# Designing a minibinder for a PepSY-like protein from Filimonas lacunae

The target is a putative beta-lactamase-inhibitor-like, PepSY-like protein from Filimonas lacunae.

Target sequence: MKNLLLCVVLCTGMVSLGHAQFRKIPNDVQDAFYEKYPDAEEAAWKNKEKIYQVSFLLMGIKFTADFDDKGFWLQCAQEIKPEGIPQKVQRSLTKSLYKDWLIKEAFFVIGPDERTEFRILVSRSEVQQRYISFDPEGKMLEDKDRRKV

Starting binder: MSQEVERNFPTIAYLIIRFQERRRGGRRARRRLRREVEEFFRLYEAEPKNYEAIRRKFEEIARFIAEIEAEDQ

All structures and binding effects described here are computed predictions, not experimental findings.

## Arg42→Ala

What happens when Arg42, in the binder's second helix, becomes alanine?

Prediction: Predicted affinity is essentially unchanged. Neither side chain keeps a steady contact with the target, so there is probably little to lose here. The starting design remains the reference, the best design so far, on which each variant is built.

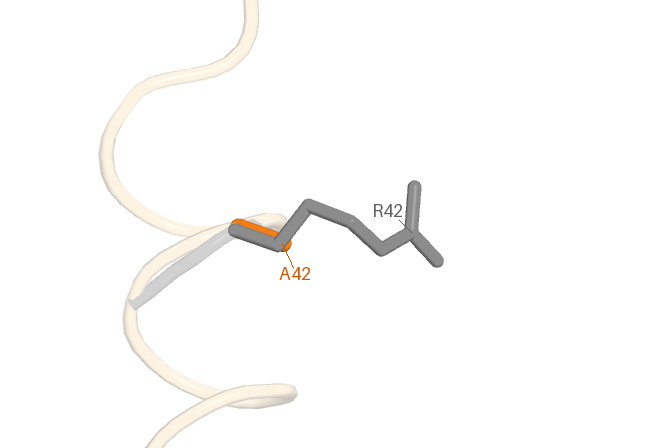
Arg42→Ala, with no target residue near enough to draw; close-ups show old side chains in gray, new ones in orange and target residues in blue. Throughout, dashed lines are the polar contacts of just the one model drawn; a bond that most other predictions lack is treated as absent in the text.

## Tyr14→Phe + Ile16→Thr + Arg30→Glu

How does the binder fare with two mutations in helix 1 and a charge reversal in helix 2?

Prediction: It underperforms badly in silico and is discarded. In the reference, Tyr14 lies against target Phe108, Ile110 and Thr116, Ile16 against Leu58 and Met59, and Arg30 grazes Asp39 and Met59. The variant has no reliable modelled placement, and this comparison cannot assign blame to one mutation.

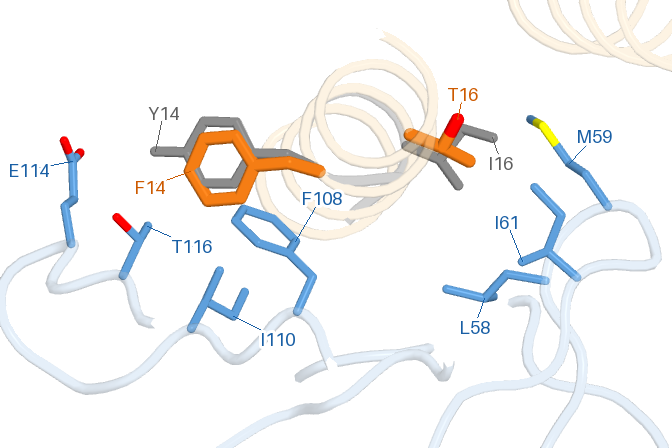
Tyr14→Phe + Ile16→Thr, with target Leu58, Met59, Phe108 and Ile110.

## Ile16→Met

Can methionine stand in for the binder's Ile16 in helix 1?

Prediction: Predicted affinity decreases, and Ile16 stays. Isoleucine rests on target Leu58 and Met59, whereas the methionine variant cannot be placed with confidence. Both residues are hydrophobic, so the compact, branched shape of isoleucine may be what matters.

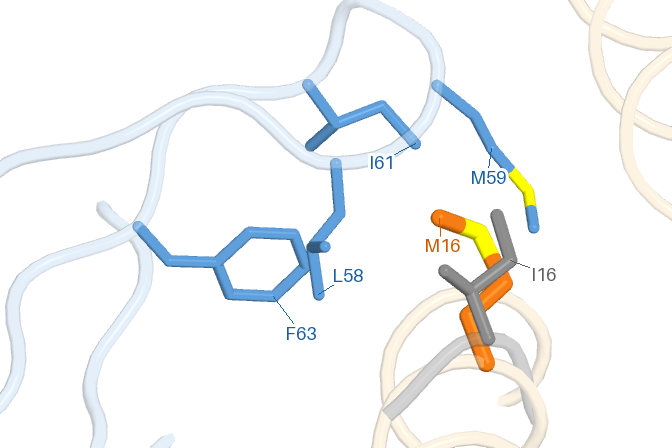
Ile16→Met, with target Leu58, Met59, Ile61 and Phe63.

## Gln20→Tyr

What does an aromatic ring do near the end of the binder's first helix?

Prediction: The variant outperforms the reference by a wide margin in silico and replaces it. Gln20 touches target Pro38, Asp39 and Leu58, hydrogen bonding to Asp39, including its backbone. Tyr20 gives up the backbone bond, keeps the other contacts and also reaches Tyr37 and Met59. Better nonpolar coverage of this patch is the likely benefit. Elsewhere, binder Ile17 gains contact with target Cys76, Arg18 with Glu114 and Glu21 with Trp73, although binder Glu6 loses its salt bridge to Lys81.

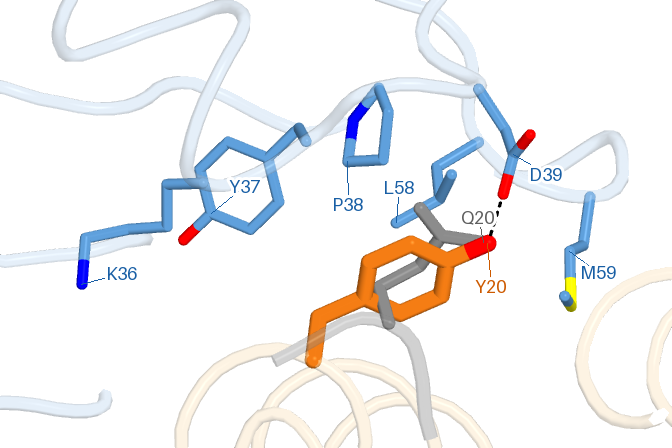
Gln20→Tyr, with target Tyr37, Pro38, Asp39, Leu58 and Met59.

## Arg18→Glu

What follows from reversing the charge of binder Arg18 in helix 1?

Prediction: Predicted affinity decreases sharply, so Arg18 is retained. The arginine lies against target Glu114, and with glutamate no dependable bound arrangement emerges. Repulsion between neighboring acidic side chains is a plausible cause.

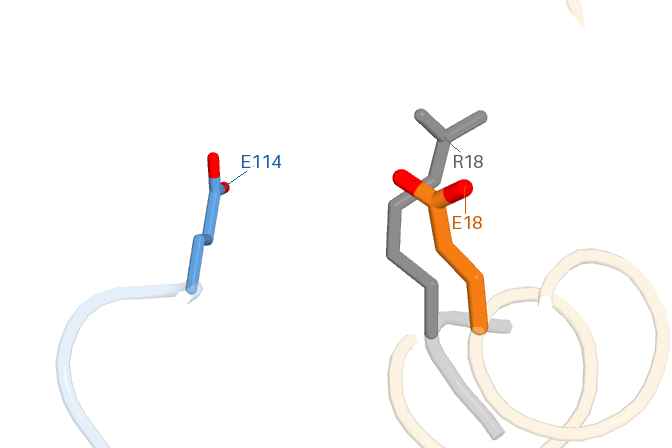
Arg18→Glu, with target Glu114.

## Pro10→Ile

How does replacing the proline within the binder's first helix affect binding?

Prediction: Predicted affinity increases greatly, making this the new reference. In the previous one, Pro10 contacts only target Phe108. Ile10 adds Ile80 and Gly84, and binder Glu6 recovers its salt bridge to Lys81. A branched hydrocarbon probably fills this hydrophobic site better. Unlike proline, isoleucine also has a backbone NH for helical hydrogen bonding, which may steady the helix.

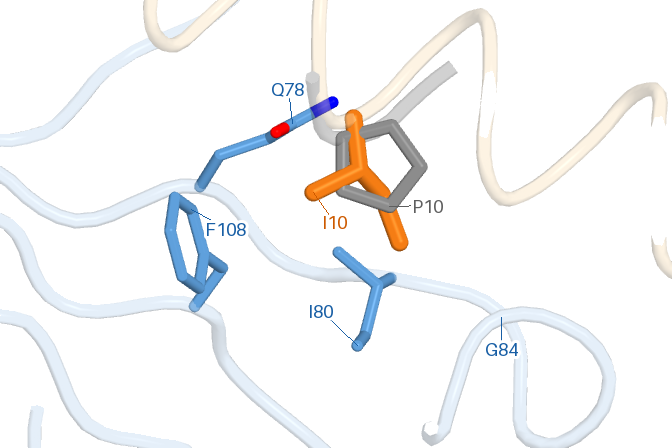
Pro10→Ile, with target Gln78, Ile80, Gly84 and Phe108.

## Phe9→Arg + Ile10→Pro + Ala53→Glu

What if proline returns to binder position 10, along with new charges in helices 1 and 3?

Prediction: This combination underperforms in silico and is dropped. Phe9 leans on target Ile61, and Ile10 on Ile80, Gly84 and Phe108, but neither replacement holds a lasting contact. Binder position 53 is off the interface in both designs. Lost hydrophobic packing along helix 1 is the likely explanation, though the separate effects are unresolved.

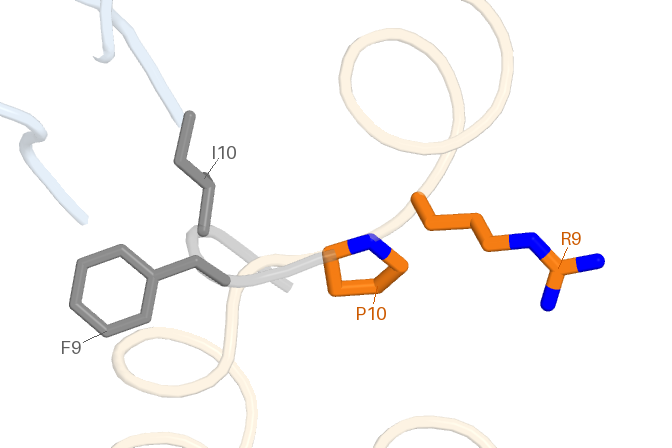
Ile10→Pro + Phe9→Arg, with the old binder laid onto the new pose and no target residue near enough to draw.

## Ser2→Asn + Glu21→Ile + Phe41→Leu

What comes of changing both ends of binder helix 1 together with a site in helix 2?

Prediction: Predicted affinity increases, and all three mutations enter the reference. Ser2 only brushes target Glu83, and Asn2 makes no steady contact. Ile21 sits against target Trp73 as Glu21 does, but offers the ring an uncharged, nonpolar partner. Leu41 reaches target Gly60 and Ile61, where Phe41 has no stable contact in the previous reference, and binder Val37 now meets Ile61 too. Improved hydrophobic packing could explain the gain, but no mutation can be credited alone.

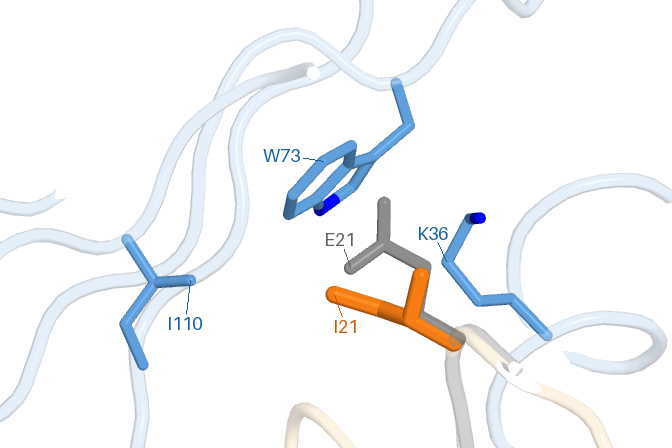
Glu21→Ile, with target Lys36, Trp73 and Ile110.

## Ile17→Val

Does it matter if binder Ile17, in helix 1, is shortened by one carbon?

Prediction: The variant performs about as well as the reference in silico, and Ile17 stays. Valine loses target Tyr37 but still contacts Phe63, Cys76 and Ile110, which apparently suffices to hold this hydrophobic site.

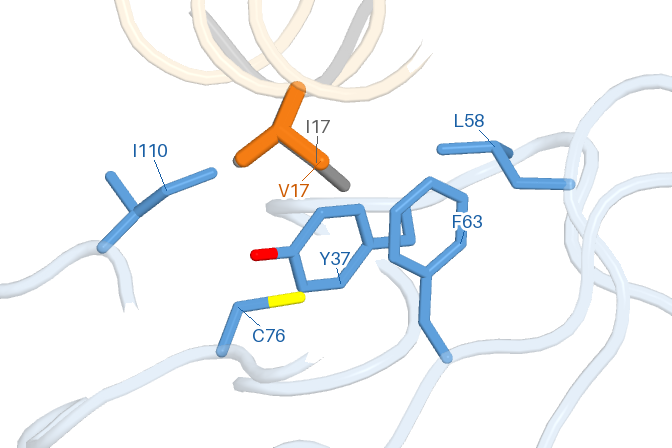
Ile17→Val, with target Tyr37, Phe63, Cys76 and Ile110.

## Tyr20→Phe

What is the effect of removing the hydroxyl from binder Tyr20?

Prediction: Predicted affinity holds steady, leaving Tyr20 in place. Phenylalanine covers the same target residues, Tyr37, Pro38, Asp39, Leu58 and Met59, without the hydrogen bond to Asp39. This suggests that packing matters more here than that bond.

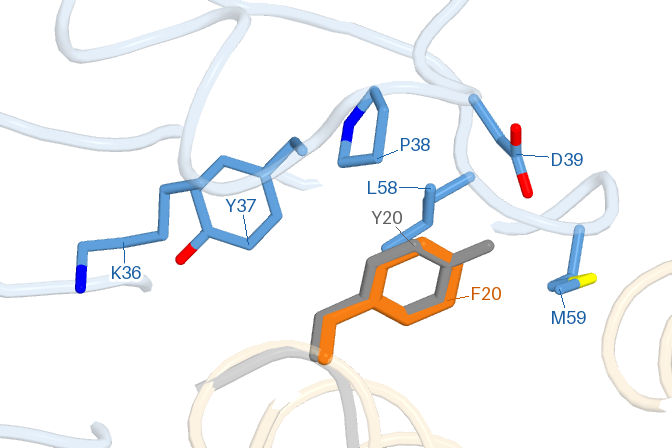
Tyr20→Phe, with target Tyr37, Pro38, Asp39, Leu58 and Met59.

## Arg7→Leu

How does leucine compare with arginine early in binder helix 1?

Prediction: The two are level in silico, so Arg7 is kept. Arginine skims target Gly84, and leucine settles against it more fully. Glycine has no side chain to bury, which may be why the closer contact brings no clear gain.

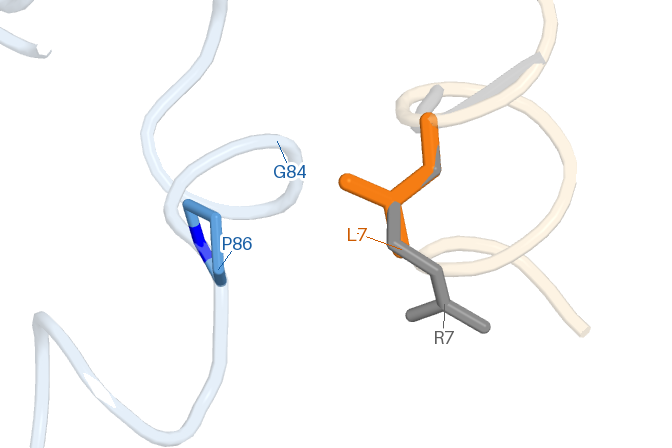
Arg7→Leu, with target Gly84 and Pro86.

## Arg34→His

What happens with histidine at position 34 of the binder's second helix?

Prediction: There is no clear change in predicted affinity, and the reference stands. Arg34 forms a salt bridge with target Glu41 and touches Met59, while histidine keeps only the Met59 contact. The ion pair seems to contribute little.

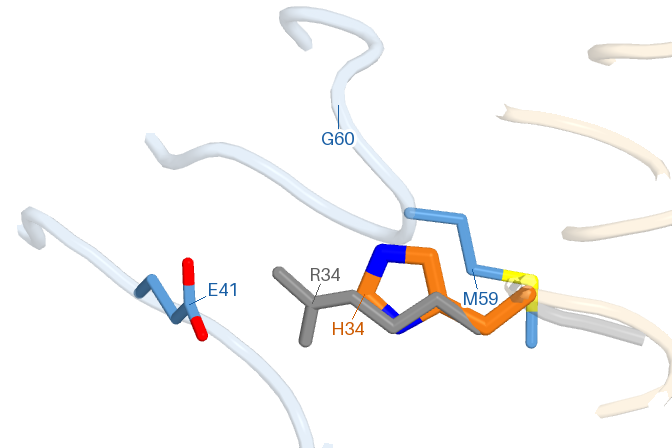
Arg34→His, with target Glu41, Met59 and Gly60.

## Ile10→Val

How does a smaller branched residue behave at binder position 10?

Prediction: It matches the reference in silico and is not adopted. Like isoleucine, valine contacts target Ile80, Gly84 and Phe108, and it also touches Phe118. Either residue seems to supply the nonpolar packing and regular helical backbone that proline provides less well.

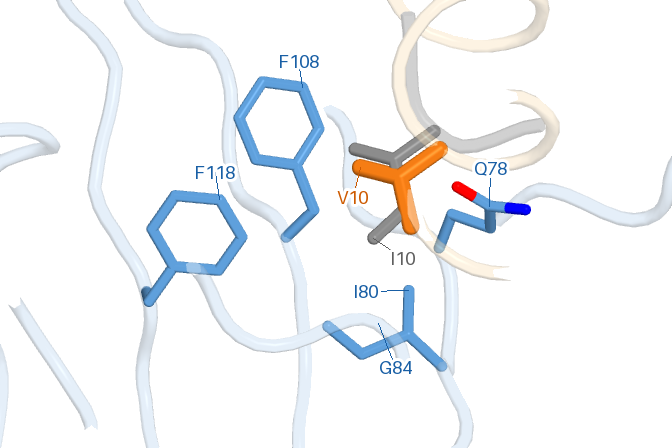
Ile10→Val, with target Ile80, Gly84, Phe108 and Phe118.

## Tyr20→Met

What if a flexible chain replaces the ring at binder position 20?

Prediction: Predicted affinity stays about the same, and Tyr20 remains. Methionine retains target Tyr37 and Leu58 but gives up Pro38, Asp39 and Met59. Since tyrosine, phenylalanine and methionine perform alike, a sizeable hydrophobic side chain reaching Tyr37 and Leu58 appears sufficient, aromatic or not.

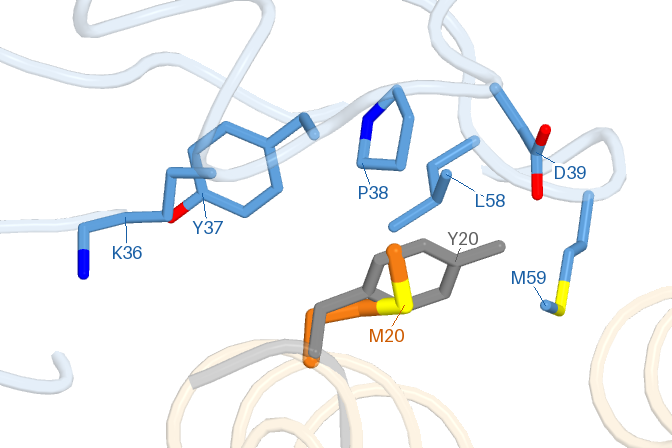
Tyr20→Met, with target Tyr37, Pro38, Asp39, Leu58 and Met59.

## Arg30→Glu

What does the charge reversal at binder position 30 do by itself?

Prediction: The variant underperforms severely in silico and is rejected. In the current reference, Arg30 in helix 2 forms a salt bridge with target Asp39. Glutamate yields no trustworthy placement, probably because attraction turns into repulsion. This mutation might also account for the earlier loss with Tyr14→Phe + Ile16→Thr + Arg30→Glu, although that variant has a different background.

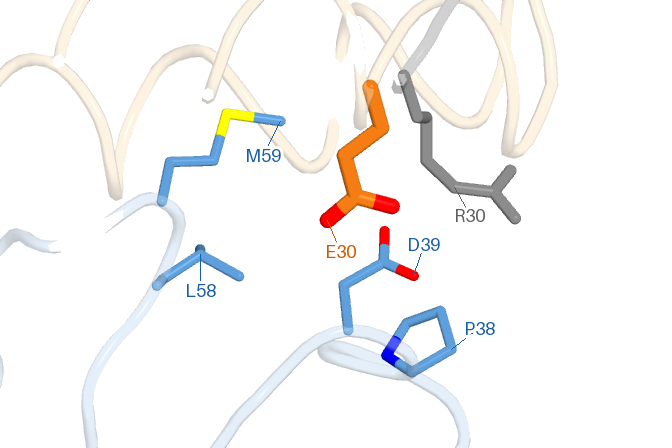
Arg30→Glu laid onto the reference's pose, with target Pro38, Asp39, Leu58 and Met59.

## Arg34→Ser

How does a small polar residue fare at binder position 34?

Prediction: Serine performs on a par with arginine in silico, and Arg34 stays. The salt bridge to target Glu41 disappears while contact with Met59 persists. As with histidine, the result suggests that this bridge is dispensable.

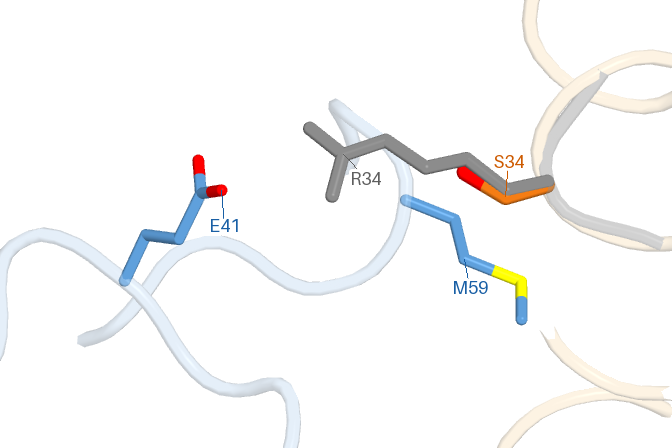
Arg34→Ser, with target Glu41 and Met59.

## Arg23→Val

What results from putting valine in the loop after the binder's first helix?

Prediction: Predicted affinity hardly moves, so the reference is unchanged. Arg23 pairs with target Glu35, whereas valine makes no persistent contact. A salt bridge from a loop may be too mobile or too exposed to water to add much.

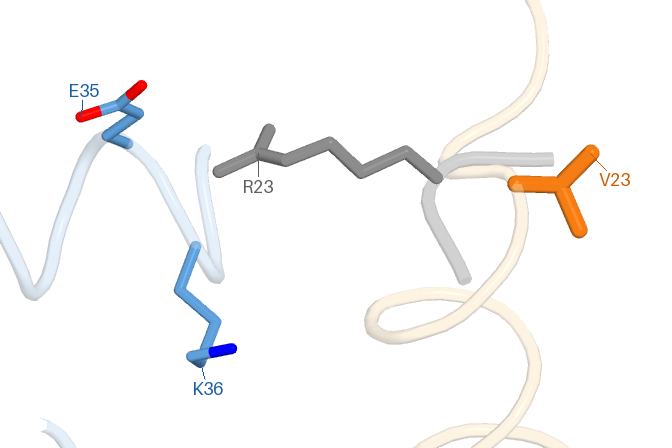
Arg23→Val, with target Glu35 and Lys36.

## Ala13→Ile

What does extra bulk do in the middle of binder helix 1?

Prediction: Predicted affinity decreases, and Ala13 is kept. Alanine nestles against target Ile61, Phe63 and Gln78. Isoleucine trades Ile61 for Phe108, while binder Tyr14 loses target Ile110 and binder Ile17 loses target Tyr37. The larger side chain probably nudges the helix out of its close fit.

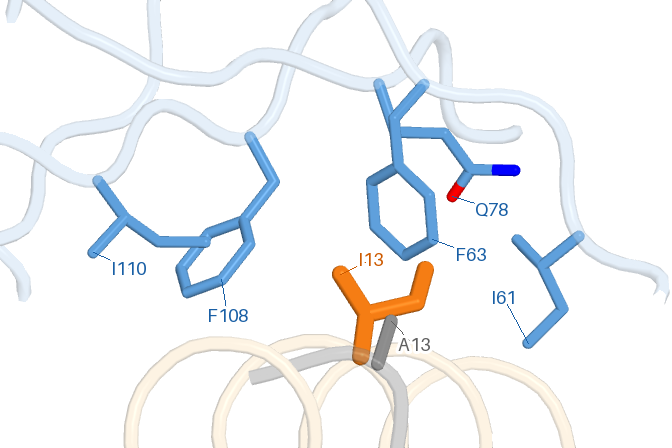
Ala13→Ile, with target Ile61, Phe63, Gln78 and Phe108.

## Tyr14→Lys

How does lysine compare with the binder's Tyr14 in helix 1?

Prediction: The variant neither outperforms nor underperforms in silico, and Tyr14 remains. Lysine keeps target Phe108 but loses Ile110 and Thr116. Binder Ile21 picks up target Ile110 and Glu114, which may compensate, though the contacts do not settle the reason.

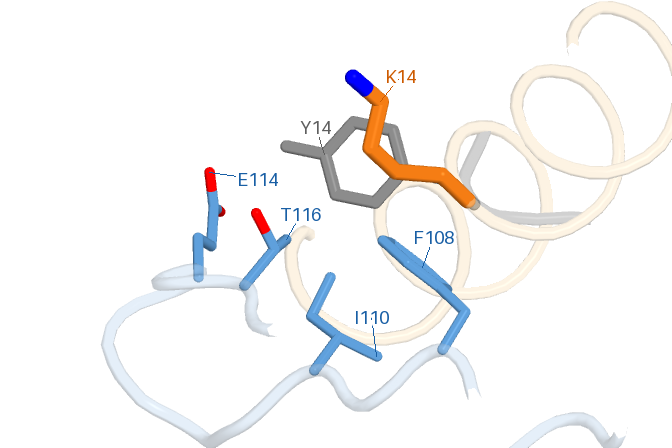
Tyr14→Lys, with target Phe108, Ile110, Glu114 and Thr116.

## The final design

The best design carries Ser2→Asn + Pro10→Ile + Gln20→Tyr + Glu21→Ile + Phe41→Leu. It far outperforms the starting binder in silico, with a confidently modelled interface.

Final binder: MNQEVERNFITIAYLIIRFYIRRRGGRRARRRLRREVEEFLRLYEAEPKNYEAIRRKFEEIARFIAEIEAEDQ

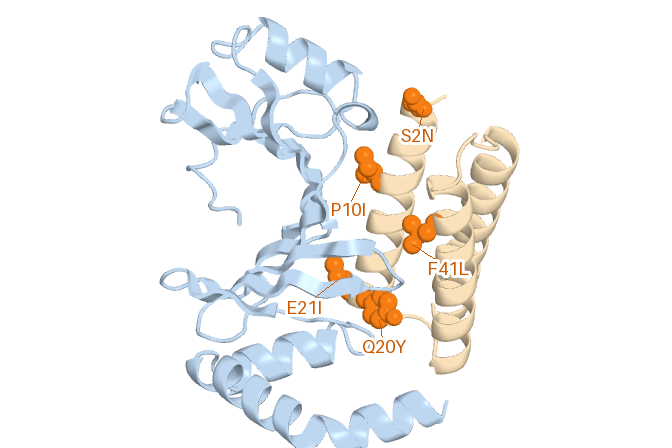
The final complex, with the target in pale blue, the binder in pale orange and side chains that differ from the start as orange spheres.

## What does this target want from a binder?

The predictions favor a largely hydrophobic face on binder helix 1. Position 10 suits isoleucine or valine against target Ile80 and Phe108, and position 20 suits tyrosine, phenylalanine or methionine against Tyr37 and Leu58. Between them, the models favor a small Ala13 over target Phe63, Ile16 on Leu58 and Met59, and isoleucine or valine at 17 on Phe63, Cys76 and Ile110. Binder Ile21 on target Trp73 and Leu41 on target Ile61 belong to a favorable combination, though their separate value is unknown.

Arginine is favored over glutamate at binder positions 18 and 30, facing target Glu114 and Asp39. Binder positions 7, 14, 23, 34 and 42 tolerate the single substitutions tried. The predictions argue against acidic residues at 18 or 30, proline at 10, added bulk at 13 and methionine at 16.